Mutating a nanobody against a putative pre-16S rRNA nuclease

Target, a putative pre-16S rRNA nuclease from the Parcubacteria group: MNLLAVDFGEKNIGLAFCDTEIKLPLSLESLRVETEEQALQEISETIKSRNIELAVFGLPLNFEFKETKQSQKTRDFAAKLEEKLGVKIYFINEVLSSLLASRLKESSKNTHSSSALLLLEDYLDKLEEQAK

Starting nanobody: QVQLQESGGGLVQPGGSLRLSCAASGRIFSNSYNSWFRQAPGKEREFVAVARWSRGSTFYADSVQGRFTVSRDDAKNTVYLQMNSLKPEDTAVYYCAIVEPWVPEEGGGYWGQGTQVTVSS

Here is the predicted structure of the unmutated complex.
């Protein structure tokens, strides 16, 4: 199964890819977009070209684990992708993973894709835990 | 389902040390994030430390880097915060939090009730 993790933002979008049979997550080049339509188009092309079956989105909840304006935008965007492509959507609480990723950026210019990589790793850990 | 109980707070002199404990009742998944936050009177709750145990990563706020250390004892289902070289500005209520990132409906997060740390001469 081919997975795409998406760290969604209005201007910068982090991406990571994994084949669940190989279980080796890879950061992809992040996207810089000017509009939501551009983001939708570019992510849709990635989904098609890589035969993505599941898109994992990080939810930027607040520290009280409640929805924010950005988490609602993330949900709305993911719903548009699902409607357009029929790709399955899965959400992961990224409150603490985003903090960890911000510190990893010291040696990398691709901070958003580093966050997406953590989302994929967390999803793979979920699958491993469920297999037990 | 999971309840967290912090302990180990108290009054300590500047330069002293304390070890906070966060005991969890109930099942904690091995891939959880364990974290500590603190809140001083009249201030917002702020991040102190986070550990991602499944992947062996830890991260600390700049204000505590090099002085605080997070650890876990899986057999006791307990997370620790070792606080060394304490300063008056470390005075706060310390909260333990656990996030299970893959439980999205509830936000996958649990907070303890807090333990008071006071650093004063």
């Amino acid at each position: 199964m081919n997975l795409l993790a998406v760290d969604f933002g209005e201007k910068n979008i982090g991406l990571a890819f994994c084949d669940t049979e190989i279980k080796l997550p890879l950061s992809l080049e992040s996207l810089r977009v000017e509009t939501e339509e551009q983001a939708l188009q570019e992510i849709s092309e990635t989904i098609k070209s890589r035969n993505i079956e599941l898109a994992v989105f990080g939810l930027p909840l607040n520290f009280e684990f409640k929805e924010t304006k950005q988490s609602q935008k993330t949900r709305d965007f993911a719903a548009k992708l699902e409607e357009k492509l029929g790709v399955k959507i899965y959400f992961i609480n990224e409150v603490l993973s985003s903090l960890l990723a911000s510190r990893l950026k010291e040696s990398s210019k691709n901070t958003h894709s580093s966050s997406a990589l953590l989302l994929l790793e967390d999803y793979l850990d979920k699958l491993e835990e469920q297999a037990k | 389902q999971v309840q967290l109980q912090e302990s180990g707070g108290g009054l300590v002199q500047p330069g002293g040390s304390l070890r906070l404990s966060c005991a969890a009742s109930g099942r904690i998944f091995s891939n959880s994030y364990n974290s500590w936050f603190r809140q001083a009177p009249g201030k917002e709750r702020e991040f102190v430390a986070v550990a991602r145990w499944s992947r062996g990563s830890t991260f600390y706020a700049d204000s505590v880097q090099g002085r605080f250390t997070v650890s876990r004892d899986d057999a006791k289902n307990t997370v620790y915060l070792q606080m060394n070289s304490l300063k008056p500005e470390d005075t706060a209520v310390y909260y333990c939090a656990i996030v299970e990132p893959w439980v999205p409906e509830e936000g996958g997060g649990y907070w303890g009730q807090g333990t008071q740390v006071t650093v004063s001469s």

The site is mostly helical. The target presents a hydrophobic patch (Leu96, Leu99, Leu100 and the loop residues Phe63 and Phe65), an acidic helix face (Glu121, Asp122, Asp125, Glu129) and a strand from Tyr90 to Asn93. The nanobody covers the patch with framework and CDR side chains, meets the acidic face mainly through CDR1 and CDR2, and reaches the strand with CDR3. Numbering is sequential along each chain, with no antibody scheme applied.

All structures and binding changes here come from computational prediction, not measurement. Each variant is compared with the parent sequence, the best design up to that point.

1. W102V shrinks a CDR3 tryptophan that rests on target Lys126 and hydrogen bonds through its backbone to target Tyr90. Predicted binding is essentially unchanged, and the parent sequence stays. Valine lacks that bond but touches target Ile92, Tyr123 and Lys126, which suggests that the indole ring is dispensable.

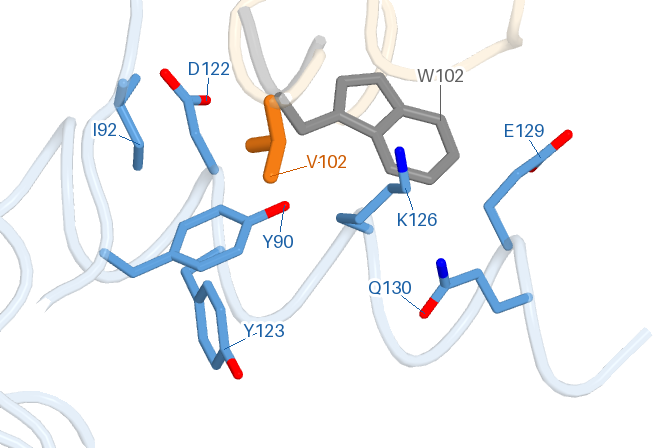
W102V, with the old side chain in gray, the new one in orange, and target residues including Tyr90, Ile92 and Lys126 in blue. Dashes in these pictures mark polar contacts in a single prediction; a bond that most other predictions lack is treated as absent in the text.

2. N31T, R52K and P104D alter all three CDRs. Binder Asn31 touches target Asp125 and binder Pro104 touches target Phe91, while binder Arg52 lies against target Leu100 and Leu118 and forms salt bridges with Glu121 and Asp122. Predicted binding is improved, and all three mutations are carried forward. Lys52 bridges target Asp122 and Asp125, and the other two positions keep their partners. The new charge pairing is a plausible cause, although it is not tested alone.

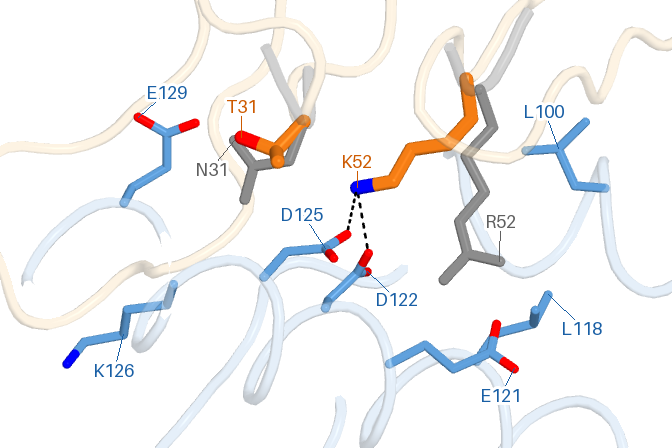
R52K and N31T, with target Glu121, Asp122 and Asp125.

3. W102K puts a positive charge in place of the tryptophan lying against target Lys126. The mutation is predicted to be deleterious and is dropped. Binder Lys102 contacts target Tyr90 instead, perhaps because a second positive charge is unwelcome near Lys126.

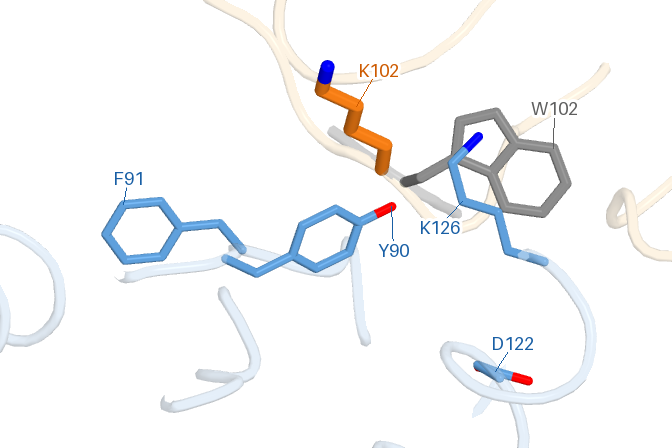
W102K beside target Tyr90, Phe91 and Lys126.

4. T31Y, Y33H and V99K come together. Binder Thr31 touches target Asp125, and binder Val99 sits against target Phe65 and Leu96. Binder Tyr33 spans target Leu96, Ser97 and Leu100 and hydrogen bonds to Asp122. Predicted binding is sharply reduced, so the parent sequence stands. Tyr31 reaches further along the acidic helix, but His33 retains only target Leu96 and Lys99 only target Phe65. Losing the tyrosine contacts and bringing a charge to the hydrophobic patch could both contribute.

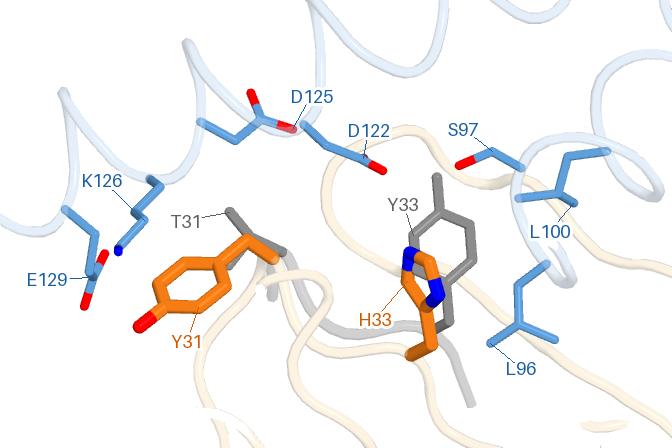
Y33H and T31Y, with target Leu96, Asp122, Asp125 and Glu129.

5. F29G, Y33F and E105L remove a ring that rests on target Glu129, the hydroxyl of the tyrosine bonded to target Asp122, and a glutamate that grazes target Tyr90. The set is predicted to be strongly deleterious and is discarded. Binder Gly29 and Leu105 make little or no contact, and Phe33 holds only target Leu96. The hydroxyl may help position the ring, though the other mutations could share the blame.

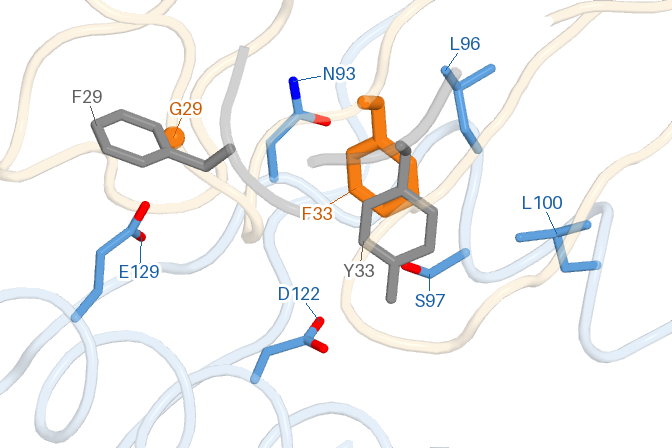
Y33F and F29G near target Leu96, Asp122 and Glu129.

6. S54F enlarges a CDR2 serine that only brushes target Asp125. Predicted binding is reduced, and serine stays. The ring lies on target Asp125 and Glu128, while binder Arg55 switches its salt bridge from target Glu121 to Asp125. A hydrophobic ring is probably a poor partner for carboxylates that favor water or polar groups.

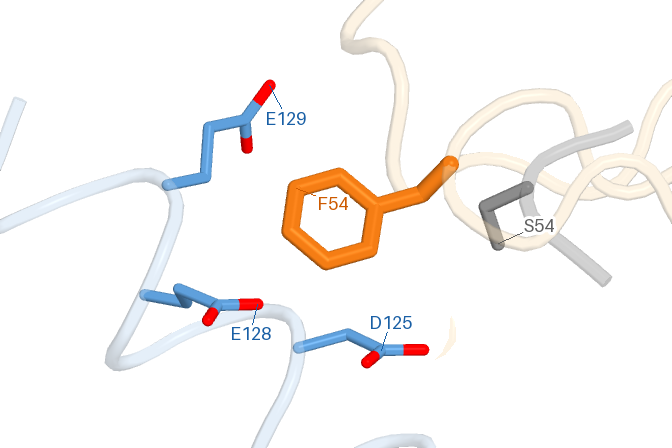
S54F with target Asp125, Glu128 and Glu129.

7. R27K, Y33Q and F59S replace an arginine paired with target Glu129, the tyrosine linking target Leu96 to Asp122, and a phenylalanine lying on target Leu99 and Arg103. Together they are predicted to be deleterious, and none is kept. Binder Lys27 hardly reaches its partner. Gln33 touches target Leu96 and hydrogen bonds to Ser97 but loses Asp122, and Ser59 contacts target Leu100 and Arg103. Loss of the salt bridge or of either ring could account for the result.

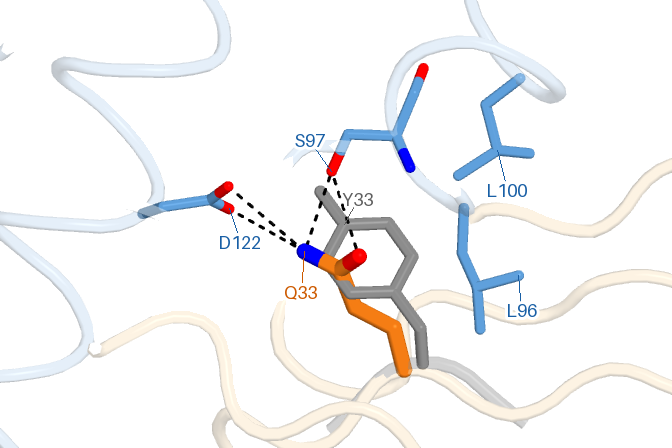
Y33Q among target Leu96, Ser97, Leu100 and Asp122.

8. S32Y, S57M and V103Y enlarge three binder residues, of which only Ser57 has a consistent contact, with target Leu100. Predicted binding is improved, and this variant becomes the parent sequence. Met57 reaches target Leu100, Leu104 and Leu118, Tyr103 meets target Ile92, and Tyr32 still has no regular partner. Added hydrophobic packing is the likely benefit, but it cannot be assigned to one mutation.

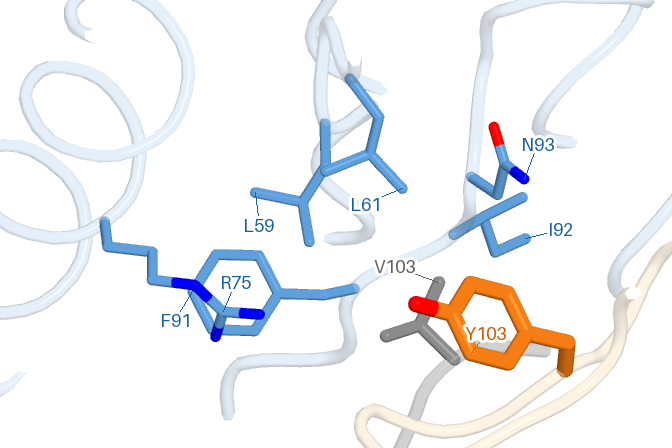
V103Y near target Phe91, Ile92 and Asn93.

9. W102G removes a side chain that now lies along target Asp125, Lys126 and Glu129. The mutation is predicted to be beneficial and is carried forward. Glycine keeps the backbone hydrogen bond to target Tyr90, and binder Pro101 gains contact with target Asp125. The flexibility of glycine may let the loop settle in a way that outweighs the lost packing.

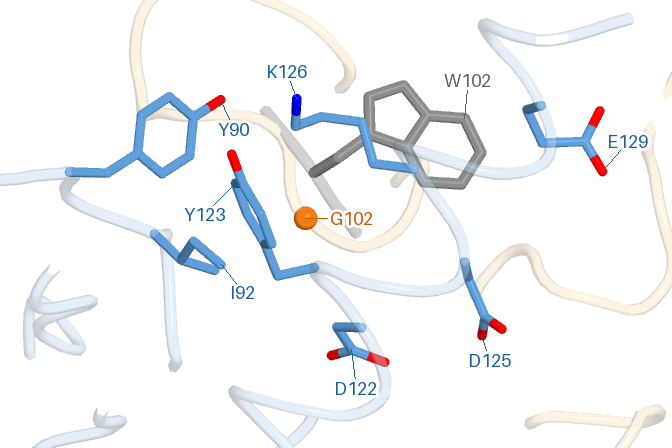
W102G with target Tyr90, Asp125, Lys126 and Glu129.

10. K52T replaces the lysine bridging target Asp122 and Asp125 with a short, neutral residue. Predicted binding is greatly reduced, so lysine is retained. Threonine merely grazes target Leu100. Binder Arg55 takes over both aspartates without rescuing the variant, suggesting that the placement of the positive charge matters.

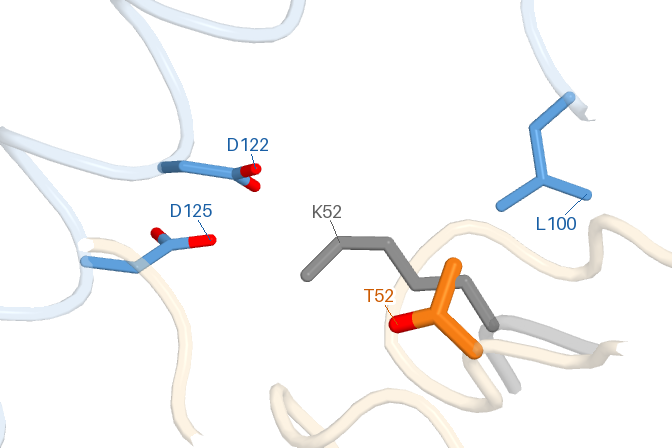
K52T beside target Leu100, Asp122 and Asp125.

11. V50W introduces a large ring where a CDR2 valine sits against target Leu96 and Leu100. It is predicted to be strongly deleterious and is rejected. Tryptophan keeps both contacts and adds a hydrogen bond to the Leu96 backbone. However, binder Tyr33 loses target Ser97 and Leu100, and binder Ser35 loses target Leu96, so the extra bulk seems to displace its neighbors.

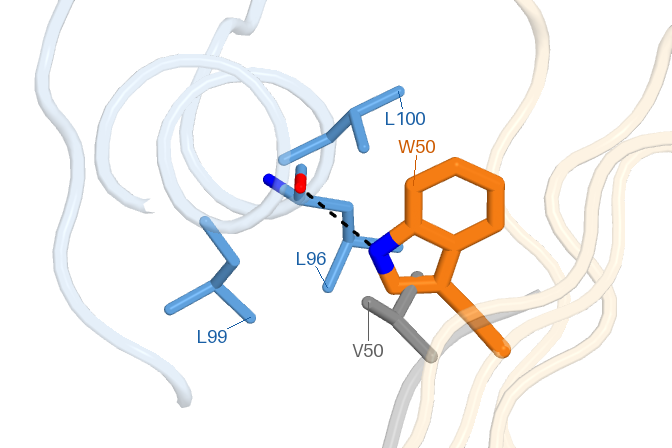
V50W against target Leu96, Leu99 and Leu100.

12. V50L, V99E and E105Q change that same valine, the valine on target Phe65 and Leu96, and a glutamate that pairs with target Arg75 while lying near Glu67. Predicted binding is much reduced, and the parent sequence remains. Binder Leu50 touches target Leu99 and Leu100, binder Glu99 hydrogen bonds to the target backbone from Val95 to Ser97, and the Gln105 backbone bonds to target Asn93. The nanobody shifts and loses framework contacts with target Phe63 and Glu64, which may cost more than the new bonds repay.

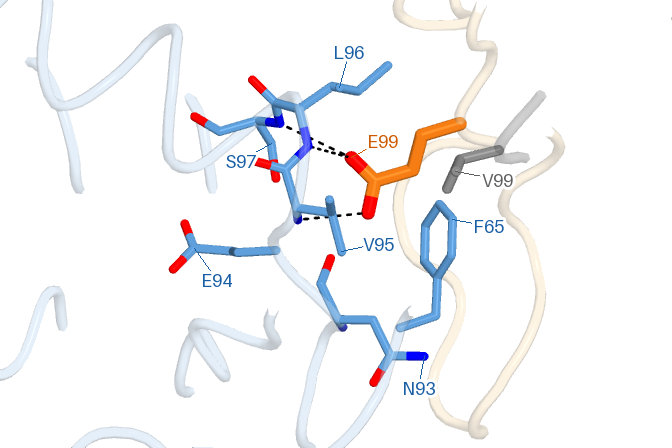
V99E with target Phe65, Val95, Leu96 and Ser97.

13. M57S, G102L and Y103V replace the methionine on target Leu100 and Leu104, the glycine bonded to target Tyr90, and the tyrosine now resting on target Lys126. The combination is predicted to be highly deleterious and is set aside. Binder Leu102 and Val103 lie extensively along the target strand, with a backbone hydrogen bond from Val103 to target Phe91, but the Tyr90 bond and the Leu104 contact disappear. A rearranged CDR3 and thinner coverage of the leucines are both plausible causes.

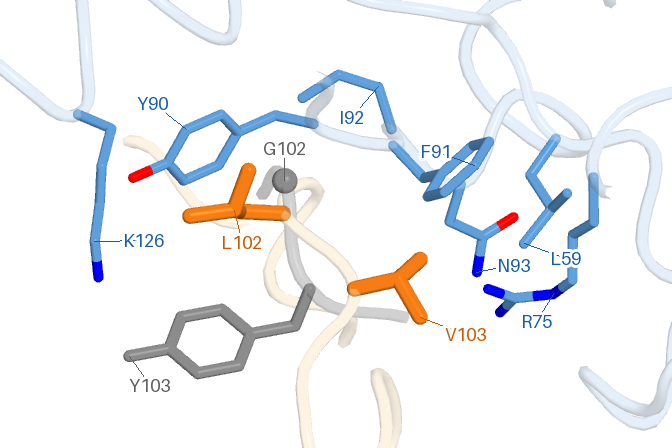
Y103V and G102L, with the old binder laid onto the new pose, near target Tyr90, Phe91, Ile92 and Asn93.

14. V50F puts a phenyl ring in place of the valine on target Leu96 and Leu100. Predicted binding is markedly reduced, and valine stays. The ring contacts target Leu96 and Leu99, while binder Tyr33 loses target Leu100 and binder Met57 loses target Leu104. As with tryptophan, crowding is the likely explanation.

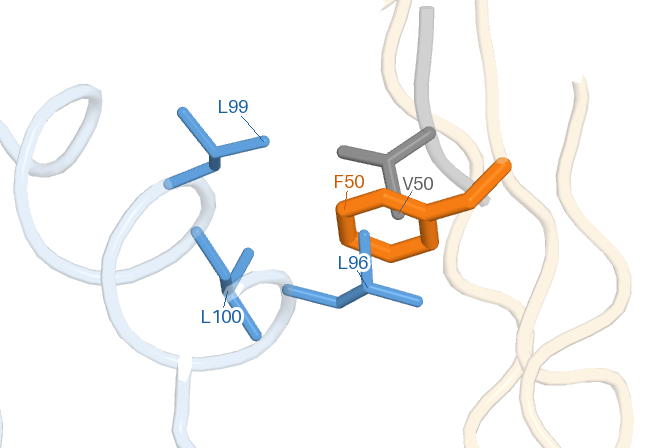
V50F beside target Leu96, Leu99 and Leu100.

15. G102N adds a polar side chain to the glycine whose backbone bonds to target Tyr90. This is predicted to be deleterious, so glycine remains. Asparagine touches target Tyr90 and Lys126 but lacks the hydrogen bond, consistent with this version of the loop fitting best without a side chain here.

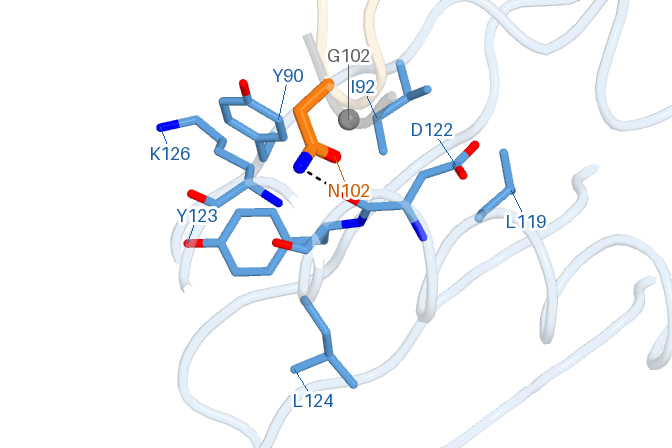
G102N with target Tyr90, Ile92, Tyr123 and Lys126.

16. Y33F, K52R and Y103E alter the tyrosine bonded to target Asp122, the lysine pairing with target Asp122 and Asp125, and the tyrosine on target Lys126. Predicted binding is severely reduced, and the variant is dropped. Binder Phe33 keeps its packing without the hydrogen bond, Arg52 keeps both salt bridges, and Glu103 trades target Lys126 for a backbone bond to target Asn93. The missing hydroxyl at position 33 is again a suspect, though its effect is not isolated.

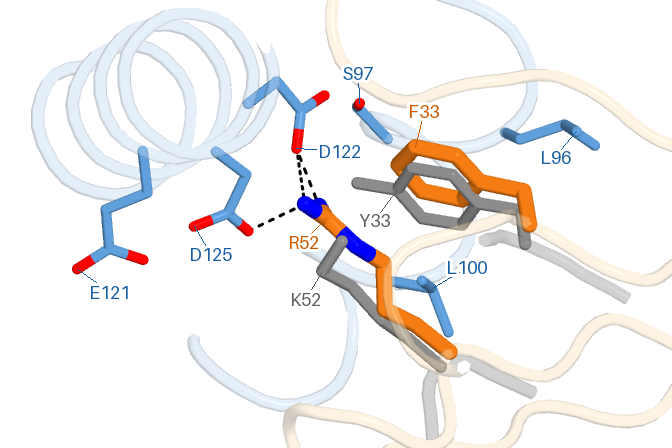
Y33F and K52R, with target Leu96, Leu100, Asp122 and Asp125.

17. V50I adds a single carbon to the valine touching target Leu96 and Leu100. The mutation is predicted to be strongly deleterious and is not adopted. Isoleucine keeps both contacts, although binder Phe59 loses target Leu99 and binder Ala97 loses target Phe65. A tight size limit would fit every replacement tried here, but these modest contact changes do not fully explain so large an effect.

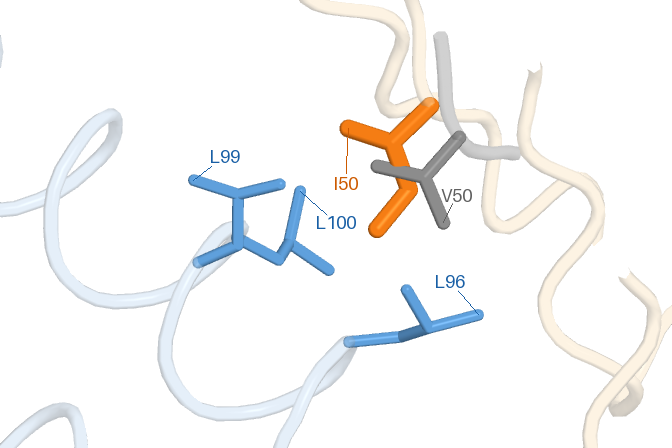
V50I with target Leu96, Leu99 and Leu100.

The best design overall is variant 9, which carries N31T, S32Y, R52K, S57M, W102G, V103Y and P104D. Its predicted binding is greatly improved over the start, and its interface is modelled with confidence.

Final sequence: QVQLQESGGGLVQPGGSLRLSCAASGRIFSTYYNSWFRQAPGKEREFVAVAKWSRGMTFYADSVQGRFTVSRDDAKNTVYLQMNSLKPEDTAVYYCAIVEPGYDEEGGGYWGQGTQVTVSS

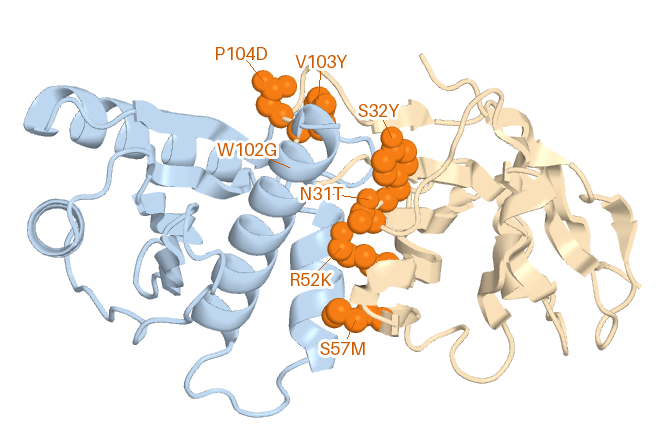
The whole final complex, with the target in pale blue, the binder in pale orange, and side chains that differ from the start as orange spheres.

The predictions favor a binder that covers the hydrophobic patch without crowding it. Binder Phe37, Phe47, Val99 and Trp111 gather around target Phe63 and Phe65, while binder Val50, Met57 and Phe59 cover the helical leucines. Position 50 calls for valine, since every larger residue tried comes with a large predicted loss. Methionine at 57 and tyrosine at 103 appear useful, though both are tested only in combinations.

Toward the acidic helix, the predictions favor lysine at binder position 52, paired with target Asp122 and Asp125, with binder Arg55 beside target Glu121. They also favor binder Tyr33, which joins the leucine patch to target Asp122. Every variant lacking it fares worse, although each carries other mutations too. In CDR3, glycine is preferred at 102, with its backbone bonded to target Tyr90.

The changes to avoid are extra bulk at binder position 50, a short neutral residue at 52, a hydrophobic ring at 54, lysine or asparagine at 102 and, less certainly, a charge at 99. Across these predictions, new contacts at a mutated residue tend to count for little when its neighbors lose their hold on the hydrophobic patch.